Reshaping a minibinder against the phage tail tube protein GTA-gp10

A methionine stands out from a helix of GTA-gp10, a phage tail tube protein from Comamonadaceae. With a nearby leucine it forms a greasy patch ringed by charged side chains, and an 85-residue minibinder is modelled against this site. All structures and effects on binding described here are computational predictions, not measurements.

Target sequence: MDHKNKNDDFEITPKLVFDLNLALYLDLVAALEGAGAITYRQMAARVLNISMDARADGEAGLSTVLEGVAKGFAGQSDGLSIELLKAARGLREDEAMGDIPMRPDLG

Starting binder: GLEELKEEAQEIIDRFSEEIDNNDLFTEEEREKFKEAAKDAAEDNIAEYGEAGDESEEAVQKALDRIEEFIQLMLEEFIKRKKAQ

Modelled complex:
Amino acid sequence: MDHKNKNDDFEITPKLVFDLNLALYLDLVAALEGAGAITYRQMAARVLNISMDARADGEAGLSTVLEGVAKGFAGQSDGLSIELLKAARGLREDEAMGDIPMRPDLG
Amino acid sequence: GLEELKEEAQEIIDRFSEEIDNNDLFTEEEREKFKEAAKDAAEDNIAEYGEAGDESEEAVQKALDRIEEFIQLMLEEFIKRKKAQ
């Protein structure tokens, strides 16, 4: 249970750290994509290579998470939005999201 | 079905394995690293197909297209990084 009273009740959990970093990372990528500096397909390719490195280092859990991030980049023609960021967070708790495009656009 | 998907996914993996084996830019260690990652990506997509509950031929083809796309993206970036060294 988290509440703001006296800050001593605030709990930094692995989930909170993950969600915070993912949200900030995805916002940065969206800004770069909007500026024309990268494409989401380029980010998918880059993240898949990081996943490959993680697997080679014996970090199978990390590799799996990175593949999930890559699927997000590859599965959206418009890229990632705040709505998609919220849905991606919920997807870890509920595997059937219904409203998120599950079919990637193929270029 | 699922067995068809597995068989065709293996054919995709084999084609990309041959492609990297014929690429002199890579060491044997780097080739094996890529092949394991390709296998893993295919297995994850096959598992996702099995969980989705859509048994149509279109769903099988969509899964195969995604597997091929992922492995192609992975290889293209791997080559790009190797050339940048």

The binder's second and third helices cover target Met52 and Leu48. Each variant is built on the best design so far, the incumbent, and compared with it.

The first variant combines Gly50Glu and Phe70Leu. Binder Gly50 has no steady contact, while Phe70 rests against target Leu48, Lys71 and Ala74. Predicted affinity falls sharply, and no reliable bound arrangement emerges. Losing glycine's backbone freedom may matter, but its effect cannot be separated from that of losing the ring.

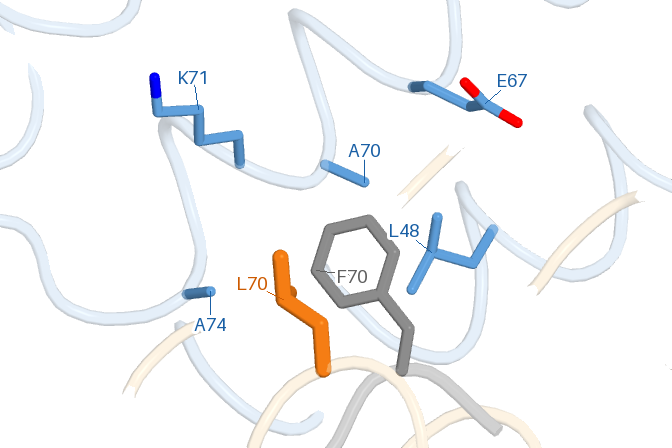
Phe70Leu, with the old side chain gray, the new one orange, and target residues including Leu48, Lys71 and Ala74 blue. Each close-up shows one of several predicted models, with close polar atoms joined by dashes; only those that persist from model to model count as bonds in the text.

Next come Ala37Val and Glu77Ser. The alanine touches target Met52, and the glutamate lies across target Ala45, Arg46 and Asn49. Predicted binding is far weaker, with the binder's placement uncertain. Valine may crowd the methionine, or serine may cover too little surface.

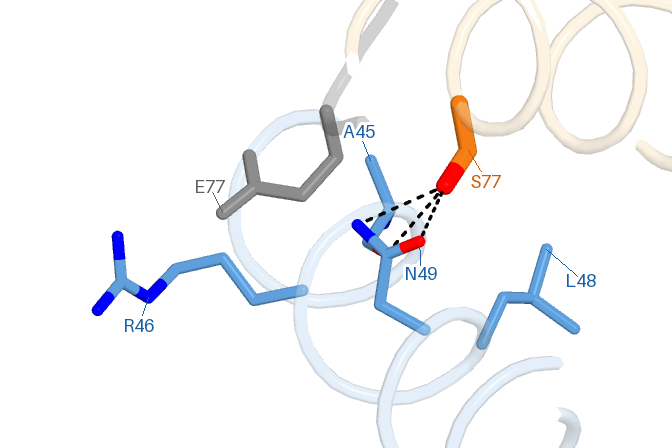
Glu77Ser beside target Ala45, Arg46 and Asn49.

Asp40Leu is paired with Arg66His. Binder Asp40 forms a salt bridge with target Arg55 but also sits near the like charge of target Glu67; Arg66 has no regular partner. Predicted affinity drops steeply. Without a dependable model of the complex, the contacts offer no explanation.

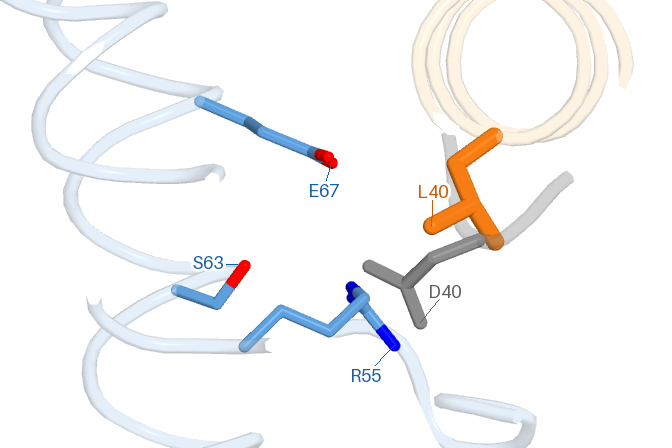
Asp40Leu near target Arg55 and Glu67.

Glu69Lys and Arg81His alter the third helix, where Glu69 pairs with target Arg41 and Arg81 lies near target Arg46. The result is much weaker predicted binding and no settled complex. Reversing the charge at position 69 plausibly turns attraction into repulsion, though the histidine may contribute.

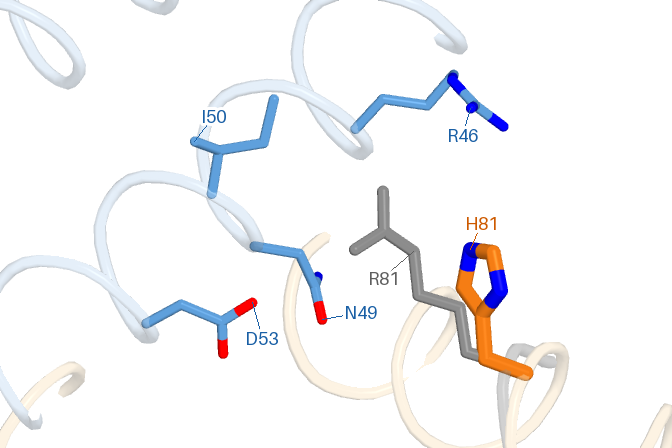
Arg81His, overlaid on the earlier pose, near target Arg46, Asn49 and Asp53.

Another variant carries Asp44Asn and Arg66Thr. Binder Asp44 faces the negative charge of target Glu67, while Arg66 holds no steady contact. Predicted affinity rises, and this becomes the incumbent. Asn44 hydrogen bonds to target Glu67, Thr66 grazes target Lys71, and binder Asn45 gains a hydrogen bond to that lysine. Binder Leu73 also reaches target Arg41 and Leu48, while Phe70 leaves target Ala74. A likely contributor is the amide, which keeps aspartate's size but offers a hydrogen bond donor in place of a repelling charge.

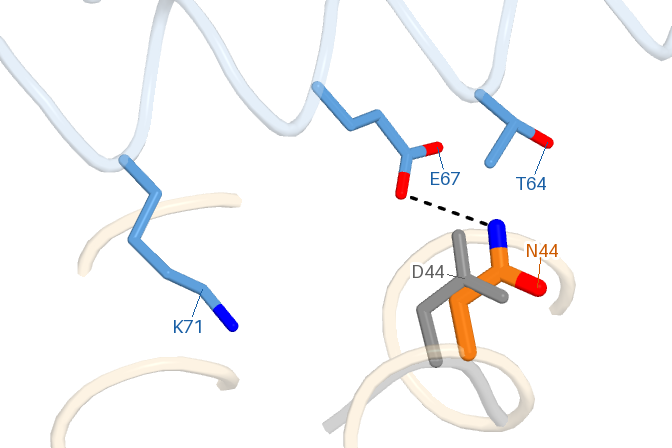
Asp44Asn with target Thr64, Glu67 and Lys71.

On this background, Glu48Trp joins Arg81His. Binder Glu48 bridges to target Lys71 and lies near target Glu83, and Arg81 still neighbours target Arg46. Predicted binding is far weaker, and the binder finds no clear position. The lost salt bridge could be responsible, but so could His81, which has now appeared in two losing variants.

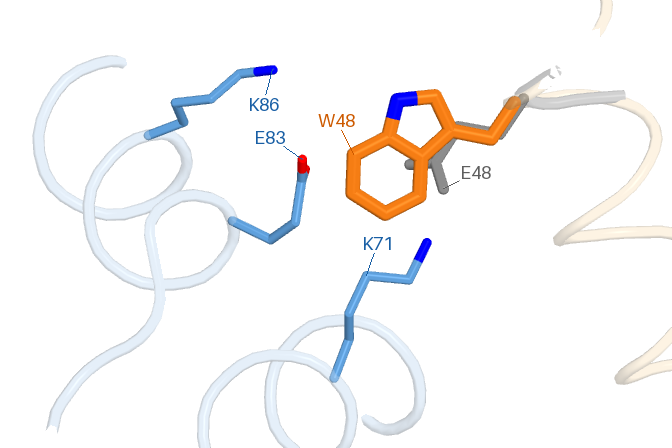
Glu48Trp, overlaid on the earlier pose, near target Lys71, Glu83 and Lys86.

Phe70Tyr and Met74Ala change the centre of the interface. Phe70 touches target Leu48 and Lys71, while Met74 covers target Leu48 and Met52 and makes a backbone hydrogen bond with target Asn49. Predicted affinity falls heavily, leaving no trustworthy contacts. Alanine probably opens a cavity, and tyrosine's hydroxyl may be hard to bury.

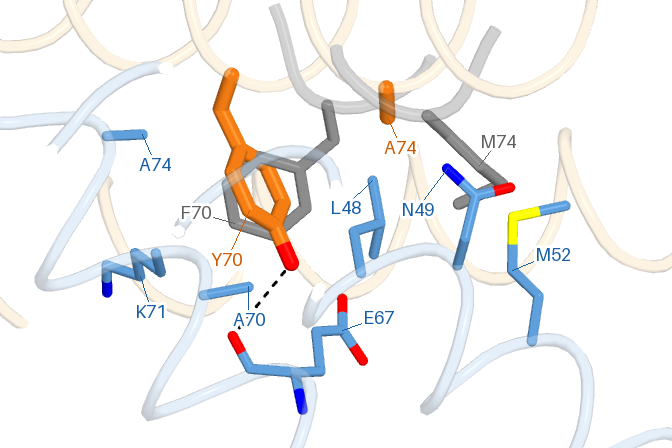
Phe70Tyr and Met74Ala against target Leu48, Met52 and Lys71.

Lys33Leu comes with Gln72Leu. The lysine lies along target Met52 and Ala56 and pairs with target Asp53, whereas the glutamine only brushes target Arg41. Predicted binding weakens greatly, and the docking becomes uncertain. Leucine can mimic lysine's greasy stem but not its charged tip, which may account for the loss.

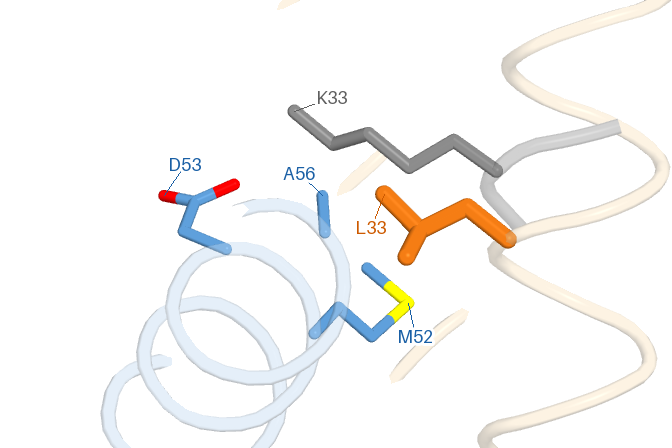
Lys33Leu beside target Met52, Asp53 and Ala56.

Asp40Glu lengthens the acid paired with target Arg55, while Phe70Arg replaces the ring on target Leu48 and Lys71. A large fall in predicted affinity follows, without a credible complex. Arginine would bring charge onto a nonpolar patch beside a lysine, a likely mismatch.

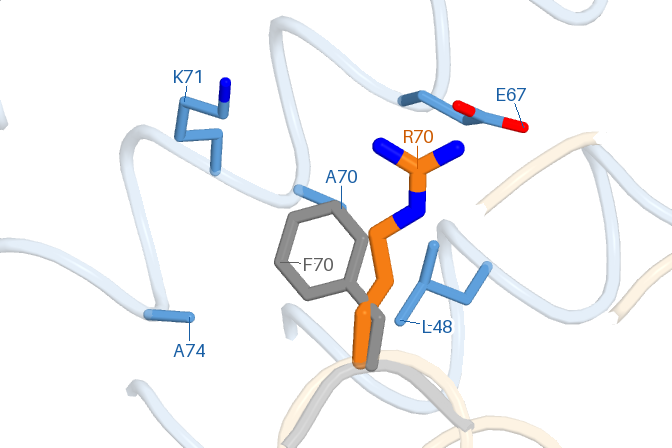
Phe70Arg, overlaid on the earlier pose, near target Leu48 and Lys71.

Leu73Ile and Glu77Trp sit a helical turn apart. Leu73 contacts target Arg41, Ala45 and Leu48, and Glu77 spans target Ala45, Arg46 and Asn49. Predicted binding is much weaker, with no well-defined placement. Tryptophan may be too bulky, or isoleucine's branch near the backbone may fit poorly.

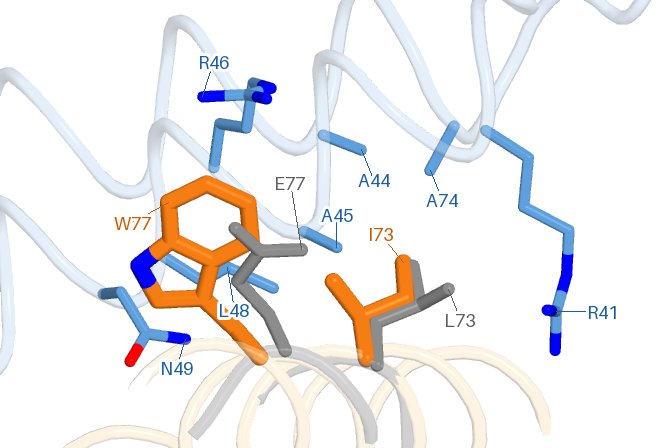
Leu73Ile and Glu77Trp, overlaid on the earlier pose, near target Arg41, Ala45 and Asn49.

The next replacements are Asn22Asp and Asp40Gly. Asn22, on the binder's first helix, has no steady target contact, and Asp40 sits between target Arg55 and Glu67. Predicted binding is stronger, so both are carried forward. Asp22 remains unengaged, Gly40 scarcely meets either neighbour, and binder Asn44 adds a hydrogen bond to target Thr64. Relieving repulsion may outweigh the lost salt bridge. Since leucine also removed this charge in a losing variant, glycine's small size may count too.

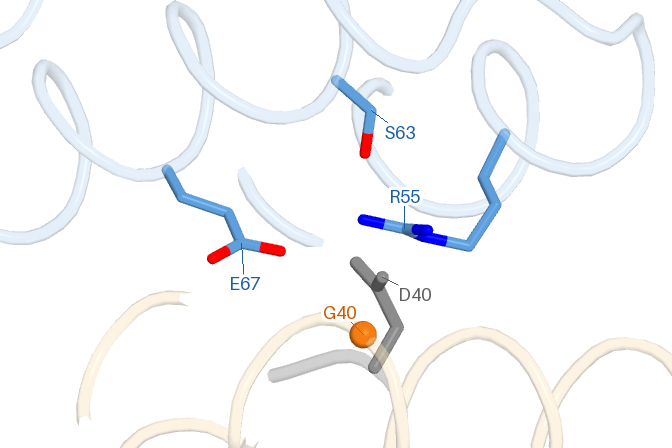
Asp40Gly near target Arg55, Ser63 and Glu67.

Ala41Ile is tried with Glu77His. Ala41 just reaches target Glu67, while Glu77 lies over target Ala45, Arg46 and Asn49. Predicted affinity rises, giving a new incumbent. Ile41 now presses against target Glu67, and His77 keeps the glutamate's neighbours. Binder Phe70 regains target Ala74, and Arg81 settles against target Asn49. Isoleucine plausibly fills space that alanine left empty, although neither replacement is tested alone.

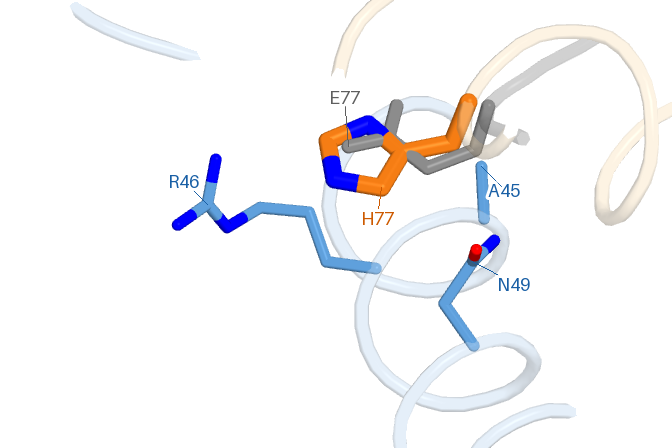
Glu77His over target Ala45, Arg46 and Asn49.

Phe70Leu returns alongside the reversion His77Glu. Phe70 now touches target Leu48, Ala70, Lys71 and Ala74, and His77 covers target Ala45, Arg46 and Asn49. Predicted affinity is essentially unchanged, and the incumbent stays. Leu70 keeps target Leu48 and Lys71, Glu77 gains a salt bridge to target Arg46, and binder Arg81 loses its links to target Asn49 and Asp53. Gains and losses may cancel. Leucine is tolerable here, which casts suspicion on Gly50Glu in the first variant, though the background differs.

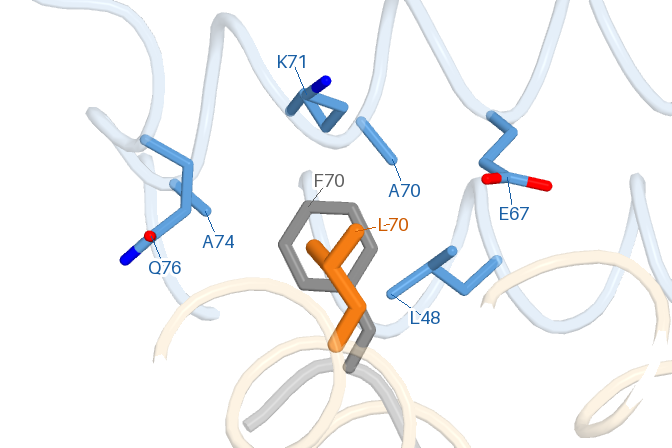
Phe70Leu among target Leu48, Ala70, Lys71 and Ala74.

Ala37Val and Met74Tyr both replace residues touching target Met52, with Met74 also on target Leu48. Predicted binding is far weaker, and no convincing complex forms. Both side chains grow, suggesting that a snug region is overfilled.

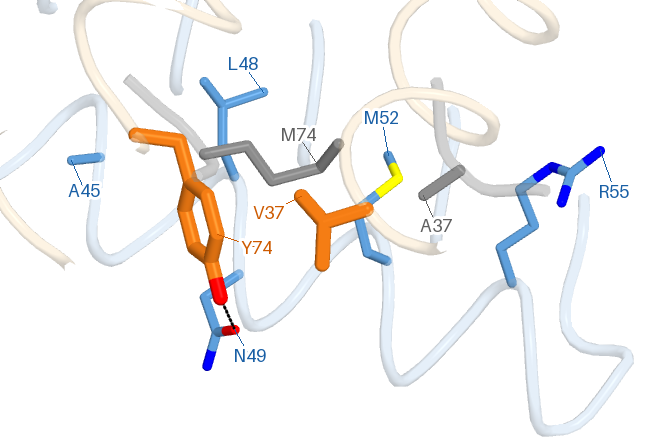
Met74Tyr and Ala37Val around target Leu48 and Met52.

Ala37Leu and Glu69Phe change the alanine on target Met52 and the acid paired with target Arg41. Predicted affinity falls a long way, with the binding geometry unresolved. Crowding at position 37 would fit the valine variants, and a lost salt bridge would fit Glu69Lys.

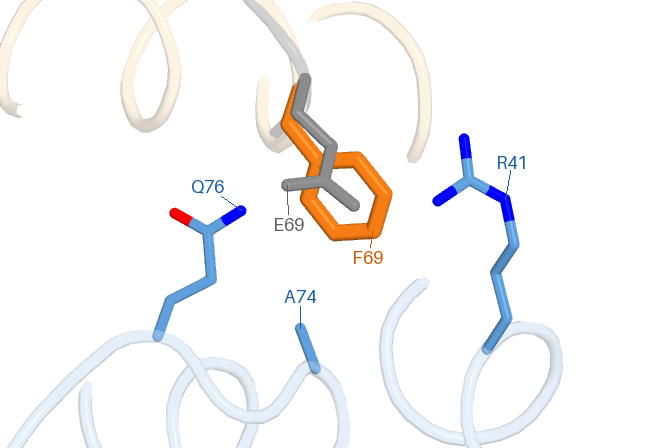
Glu69Phe, overlaid on the earlier pose, near target Arg41, Ala74 and Gln76.

Phe70Trp enlarges the ring lying among target Leu48, Ala70, Lys71 and Ala74, while Leu73Asp replaces the leucine on target Ala45. Predicted binding is much weaker, and the new contacts cannot be read reliably. Tryptophan may not fit, and aspartate is both costly to bury and a poor helix former.

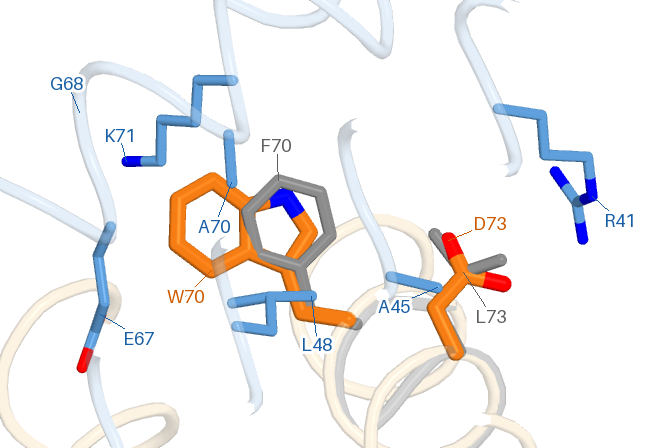
Phe70Trp and Leu73Asp, overlaid on the earlier pose, near target Ala45, Leu48 and Lys71.

The best design overall carries Asn22Asp, Asp40Gly, Ala41Ile, Asp44Asn, Arg66Thr and Glu77His. Its predicted binding is far stronger than that of the start, and its interface is modelled with confidence.

Final binder: GLEELKEEAQEIIDRFSEEIDDNDLFTEEEREKFKEAAKGIAENNIAEYGEAGDESEEAVQKALDTIEEFIQLMLEHFIKRKKAQ

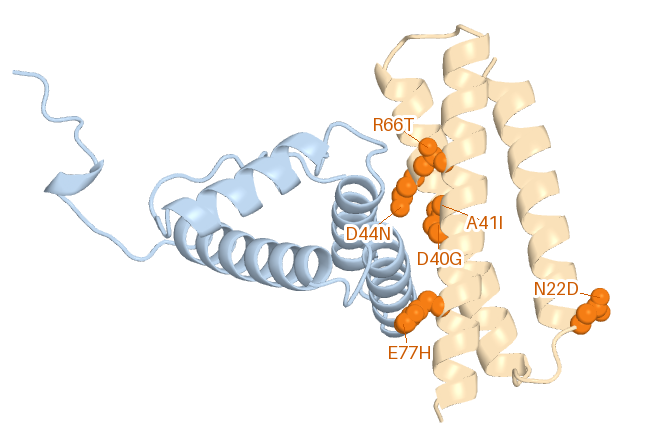
The final complex, with the target pale blue, the binder pale orange and the side chains that differ from the start as orange spheres.

The predictions favor a closely fitted nonpolar centre, with binder Phe34, Ala37, Met74 and Phe78 around target Met52, Phe70 on target Leu48, and Leu73 on target Ala45. Position 37 appears to need a small side chain, while leucine at 70 and glutamate at 77 together serve about as well as phenylalanine and histidine. At the rim, the predictions favor complementary charges: binder Lys33 and Arg81 with target Asp53, Glu48 with target Lys71, and Glu69 with target Arg41. Near target Glu67 they favor neutral residues: a tiny one at 40, a larger nonpolar one at 41 and a hydrogen-bonding amide at 44. Because the replacements come in pairs, each preference is an inference, but the pattern argues against acids facing target Glu67, added bulk or charge in the centre, and breaking the salt bridges that the final design retains.